The target is UreE from Virgibacillus, a urease accessory protein of a family that delivers nickel to urease. The binding site spans several strands and their neighbouring loops, where hydrophobic side chains lie among positively charged ones.

Target sequence: MIIEKIVTNVKELEPSELEKRHKEKVYLESAHLMKRIQRVETDHGRELGIRLNEHRDLEAGDVLFMDDETMIIIDVLSDDLIIISPRSMHEMGTIAHQLGNRHLPAQFEADDMLVQYDYLVEELLQEIGIPFKRENRKVRQAFRHIGHSHD

The starting design is a helical minibinder of 92 residues: SSKKLKKLLLEVIEALKKFVKEAIKNGKEPSVEEVAKKLEYLKDKVKDEVASFSDDDKKVFDEILDTLKEQLNLQDYLELFDEVIDFIEFLN

Here is the predicted structure of the unmutated complex.
């Protein structure tokens, strides 16, 4: 089976539409969400080819296939994250500027900044004294990379 | 139909992979622009064979190589090429 287009996302579906269907999962590393061409396997052992003809990333909860009885859904494996919880706009600005200068991709949830674990980032946060924790968490989207560099 | 398409896609991507490997061996990884130019050169070399494809096979050929080109800046070149090669081999 070759998947050329995403049907929908579970966030767009009524709970009854989710509840009535058997769910088959494709578990992906978050870094693989940016891959528009890939060979994957479901938790039922079914091999699929993904070849998106759309200019977008995959996301957690994306429905690859859906009929009246079943659906195939992307589920994202947990990342080892640093969850940064700045206490003020000044602290958020300080850490976002410093990590941005290092070209580190980030995501934001409410007042928190999320980055992938890096011991140098952990050391920086300890030195500055900005509150943080290390946590395994499922993200909905890939962390954006600056792309392949020839530096 | 798919057999000829698969063969030609693999030929283009393997040649592109060889280009990158030789550049790295000579001490400098090529830029995204250089890899993209090489890909267009390789596509041009096979354009007459592609012209004989069905409309569906032409579409698949173009979509796979255009997607590969757009993804050059997102991951290591050789890793990308190997994953696309693995996908192409799965189609058959």

Binder helices 3 and 4 face the target's I37 and G49, which are flanked by its K35, R36, R39 and R51. Nothing here was measured in a laboratory: structures and outcomes alike are computed. Each mutant is made from, and compared with, the best design so far, called the template.

The first mutant, E70G, removes a helix 3 glutamate that forms a salt bridge with target R36 and a hydrogen bond with target H55. In the prediction, it appears to compromise binding severely, and the template stands. The mutant cannot be placed reliably on the target, so it has no contacts to interpret. Losing the charge pair may be costly, and glycine may also destabilize the helix.

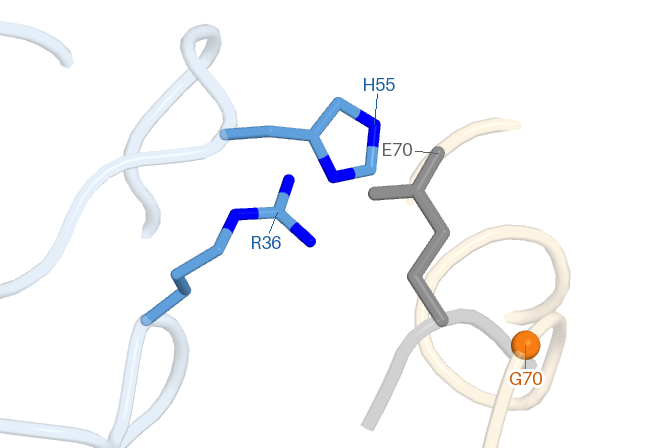
E70G beside target R36 and H55, with the old side chain in gray, the new one in orange and target residues in blue. Only one of the repeated predictions is pictured each time, with dashes for its possible hydrogen bonds; the text counts only contacts that most of the models share.

T67I changes a helix 3 threonine that rests against target R36 and I37. Relative to the template, it strengthens the predicted association and is carried forward. Isoleucine keeps the same partners, while binder V84 now reaches target I37 and binder D86 gains a backbone hydrogen bond with target R39. A fully nonpolar side chain probably fits against I37 better than one bearing a hydroxyl.

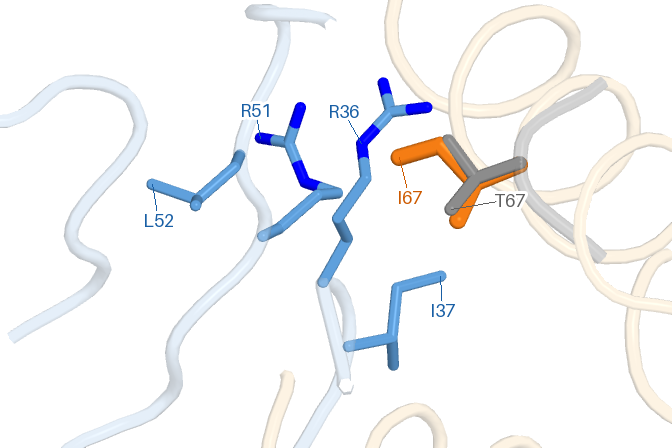
T67I with target R36, I37, R51 and L52.

F87Y adds a hydroxyl to a helix 4 ring lying across target I2, I37, G49 and R51. This variant is computed to enhance affinity and becomes the template. Tyrosine preserves that packing and adds a hydrogen bond to R51, the likely source of the gain, although the contacts just acquired by binder V84 and D86 disappear.

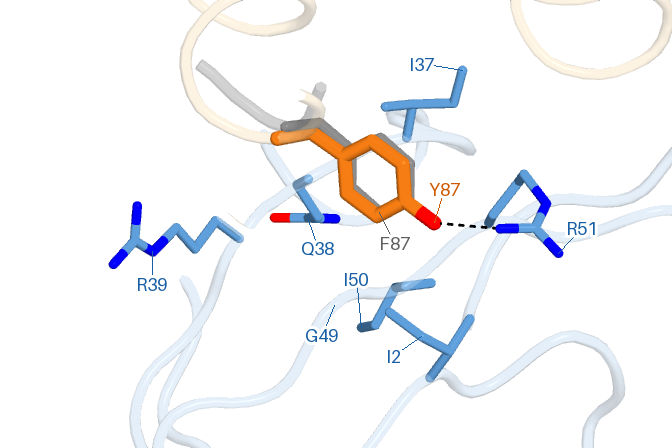
F87Y among target residues including I2, I37, G49 and R51.

D86Q/L91V alters a helix 4 aspartate paired with target R39 and a loop leucine touching target I2. The model suggests that affinity ends up lower than before, so neither substitution is kept. V91 still meets I2, but Q86 only grazes R39, and binder Y87 loses touch with I2. The missing salt bridge is a plausible cause, though the two effects cannot be separated.

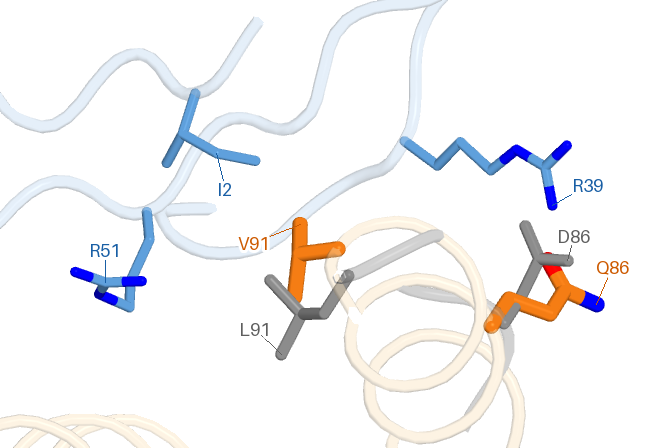
D86Q/L91V with target I2, R39 and R51.

V60D/F90I replaces a helix 3 valine lying against target R51 and a helix 4 phenylalanine covering target I2, R39, E47, L48 and G49. As modelled, the pair appears to compromise binding and is dropped. D60 forms a salt bridge with R51, while I90 retains only I2 and R39. The new charge pair may not repay the lost coverage of the strand, but either substitution could be responsible.

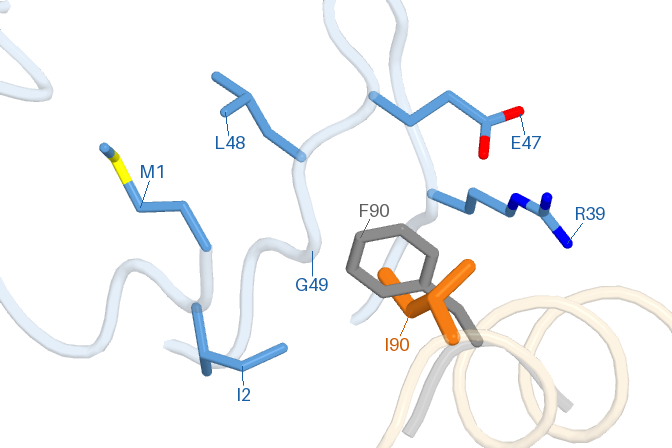
F90I with target residues including I2, R39, E47, L48 and G49.

Q75I/E83S changes a loop glutamine that just brushes target K35 and a helix 4 glutamate that packs against that lysine and forms a salt bridge with it. The predicted association is stronger than the template's, and both substitutions are carried forward. I75 settles against target M34 and K35, S83 hydrogen-bonds to K35, and binder E79 takes over the salt bridge. Binder V84 also regains target I37. Together, the changes seem to add nonpolar contact while leaving the lysine a charged partner.

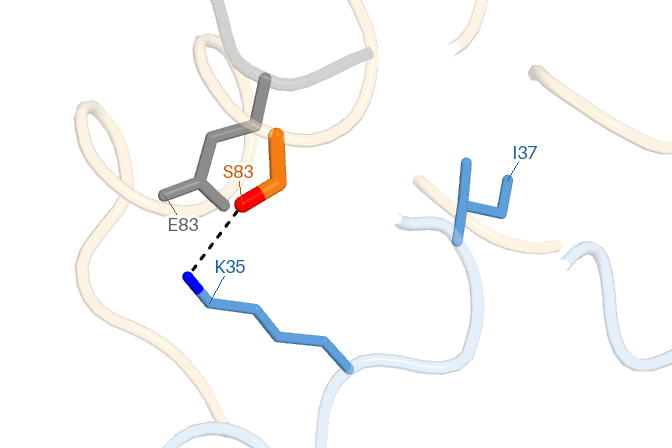
E83S next to target K35 and I37.

Y87I removes the helix 4 tyrosine, which now touches target I2, I37, Q38, G49, I50 and R51 and hydrogen-bonds to R51. The variant is predicted to lower affinity, so tyrosine stays. Isoleucine contacts target I37, Q38, R39 and G49 but loses I2, I50 and R51. A short, branched side chain apparently cannot span this surface, and it has no hydroxyl to offer the arginine.

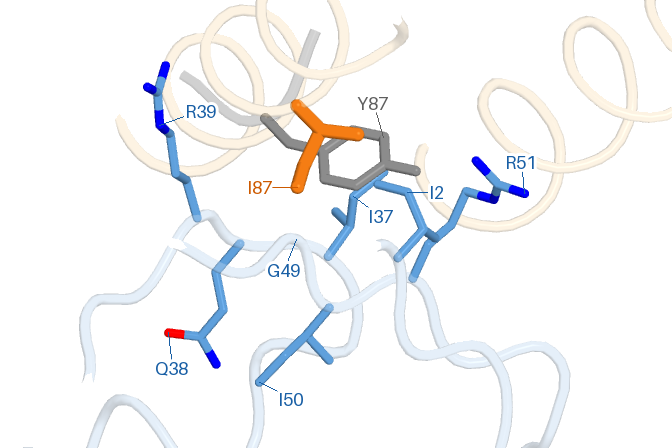
Y87I with target I2, I37 to R39 and G49 to R51.

I67D puts a negative charge on helix 3 where isoleucine lies against target R36 and I37. Compared with the template, it greatly weakens the modelled association and is discarded. D67 still touches I37 and forms a salt bridge with target R51, but binder V60 loses R51 and binder I64 loses I37. Stripping water from a carboxylate and disturbing the nearby packing probably cost more than the salt bridge returns.

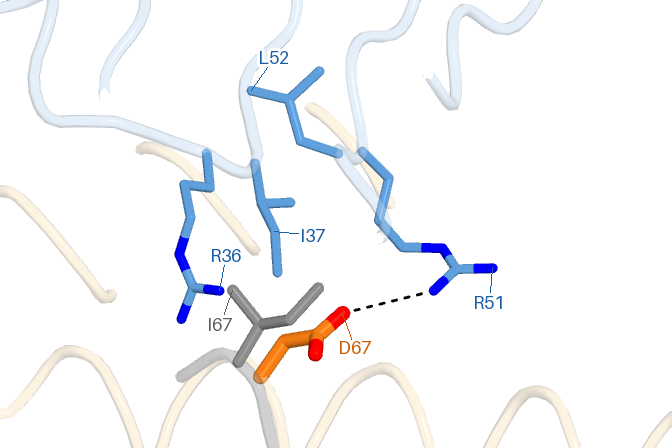
I67D near target R36, I37, R51 and L52.

I64L/L74V changes a helix 3 isoleucine touching target I37 and R51, and a loop leucine in marginal contact with target M34 and R144. The model suggests that affinity stays about where it was, and the template is unchanged. L64 keeps only R51, while V74 sits more fully against M34 and R144. A small loss and a small gain may cancel, or neither may matter much.

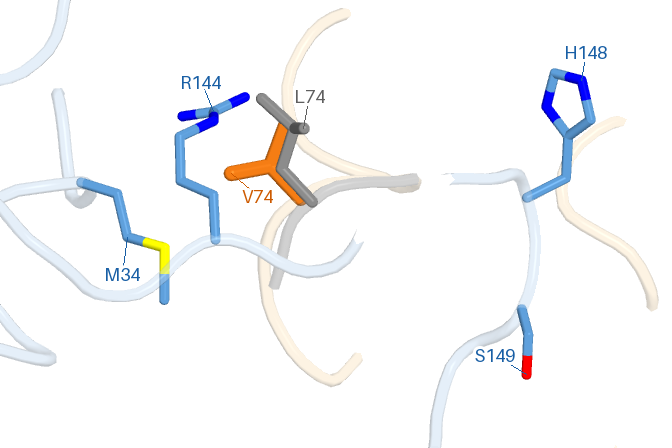
L74V with target M34, R144, H148 and S149.

I75E/E79M replaces the loop isoleucine resting on target M34 and K35, along with the helix 4 glutamate paired with K35. In the prediction, this appears to impair binding, and both are set aside. E75 now supplies the salt bridge, but the packing on M34 is gone, M79 finds no stable partner, and binder S83 no longer packs against K35. Moving the charge seems to preserve the pairing at the expense of the packing around it.

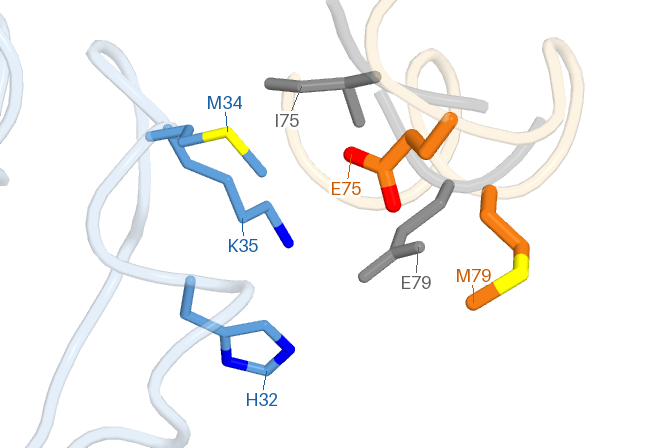
I75E/E79M beside target H32, M34 and K35.

F90E exchanges the helix 4 ring covering target I2, R39, E47, L48 and G49 for an acid. It weakens the computed association relative to the template and is not kept. E90 lies against R39 and forms a salt bridge with it, but gives up I2, L48 and G49 and sits near the negative E47. Repulsion and lost packing probably outweigh the attraction, a reminder to check a charged partner's neighbours.

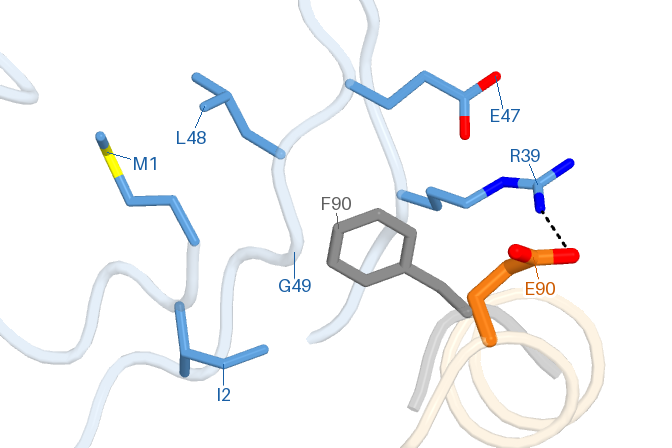
F90E among target residues including I2, R39, E47, L48 and G49.

D48S/I67K changes the binder's D48, on helix 2 and without lasting target contact, and the helix 3 isoleucine that meets target R36 and I37. This variant is predicted to lower affinity sharply and is rejected. S48 makes no stable contact either. K67 touches target I37 and R51, but binder V60 and I64 lose their packing on the target. Lysine is the likelier culprit, given the nearby arginines and the result with aspartate, although it is not tested alone.

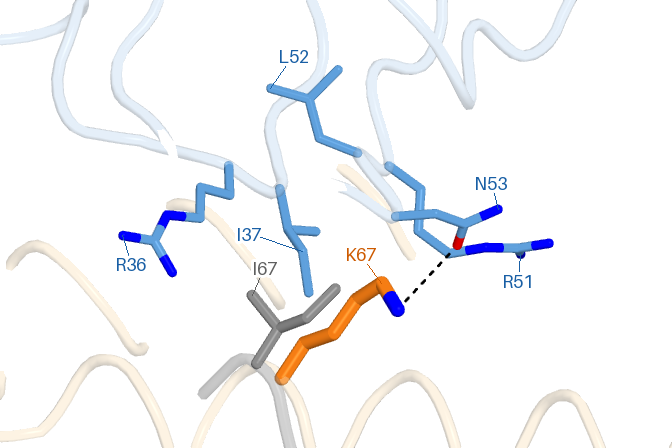
I67K with target R36, I37, R51, L52 and N53.

F90M puts a flexible, nonpolar chain in place of the helix 4 ring on target I2, R39, E47, L48 and G49. The model leaves affinity roughly unchanged, and the template keeps phenylalanine. Methionine holds R39, L48 and G49, so an aromatic ring seems dispensable. Both isoleucine and glutamate lose L48 and G49, which suggests that reaching this stretch of strand is what matters.

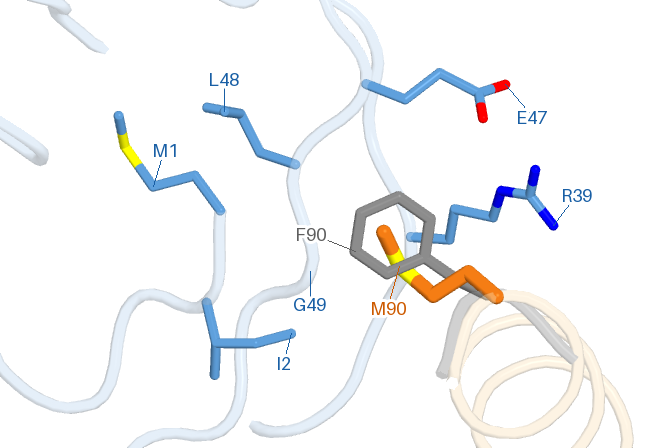
F90M with target M1, I2, R39 and E47 to G49.

Q71W replaces a helix 3 glutamine that hydrogen-bonds to the backbone of target M34 and R36 and leans on R36. As computed, it appears to damage binding badly, so glutamine remains. Tryptophan lies against target K35, R36 and I37, but the hydrogen bonds vanish and binder I67 loses R36. Bulk probably cannot stand in for an amide that satisfies the target's backbone.

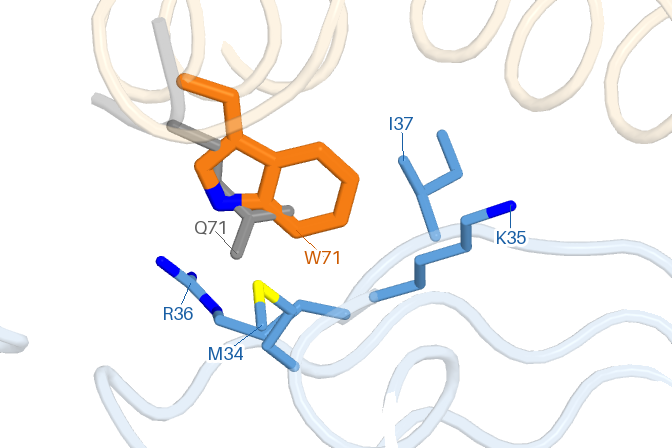
Q71W alongside target M34, K35, R36 and I37.

L74I reshapes the loop leucine that skims target M34 and R144. Relative to the template, it leaves the predicted association essentially unaltered and is not adopted. Isoleucine makes fuller contact with both residues, while binder V60 loses target R51. As in the mutant carrying valine here, closer packing at this position seems to bring little net benefit.

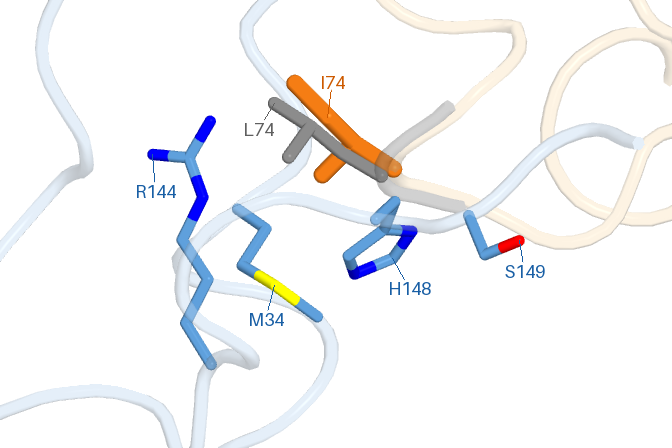
L74I near target M34, R144, H148 and S149.

I67V/Y87M shortens the helix 3 isoleucine on target R36 and I37 and replaces the helix 4 tyrosine that spans the strands and hydrogen-bonds to target R51. The variant is computed to reduce affinity greatly, and the template stands. V67 keeps its partners, whereas M87 holds only target I37, Q38 and R51, without the hydrogen bond. Binder D86 also loses target R39. Removing the tyrosine likely contributes, as with Y87I, but the smaller valine may share the cost.

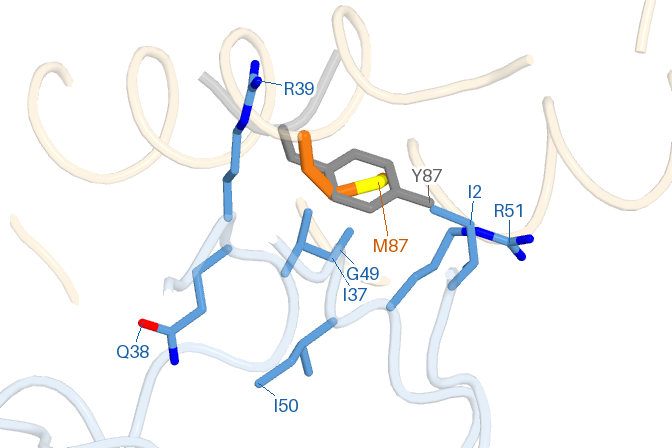
Y87M among target residues including I2, I37, Q38, G49 and R51.

The best design overall is T67I/Q75I/E83S/F87Y, which has a confidently modelled interface and is predicted to bind far better than the starting design.

Final sequence: SSKKLKKLLLEVIEALKKFVKEAIKNGKEPSVEEVAKKLEYLKDKVKDEVASFSDDDKKVFDEILDILKEQLNLIDYLELFDSVIDYIEFLN

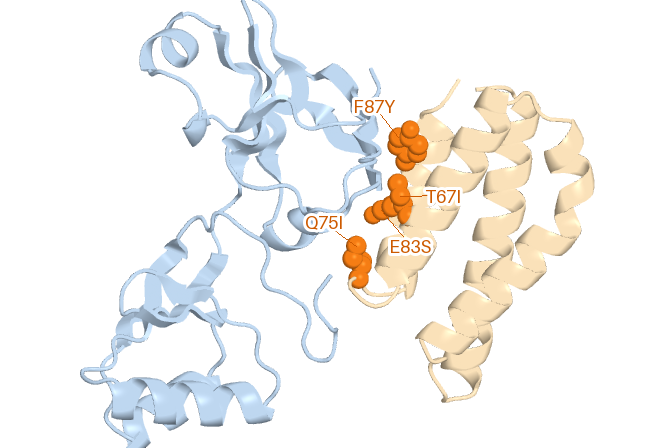
The whole final complex, with the target in pale blue, the binder in pale orange and the side chains of T67I/Q75I/E83S/F87Y as orange spheres.

For this target, the predictions favor a nonpolar centre over its I37, supported by well-placed hydrogen bonds. On binder helix 3, that means isoleucine at 67, glutamine at 71 to engage the target backbone, and glutamate at 70 to pair with target R36. On helix 4, they favor tyrosine at 87, spanning the strands and bonding to target R51, and phenylalanine or methionine at 90 to reach target L48 and G49. Around target M34 and K35, binder I75, E79 and S83 are favored as a group, while binder positions 64 and 74 tolerate the conservative swaps tried.

The predictions argue against a charge at binder position 67, glycine at 70, tryptophan at 71, a smaller nonaromatic residue at 87 and an acid at 90. Although the site is rich in positive charge, every mutant that trades a packed hydrophobic residue for a salt bridge is predicted to bind less well, so acidic residues appear most useful where they leave that packing intact.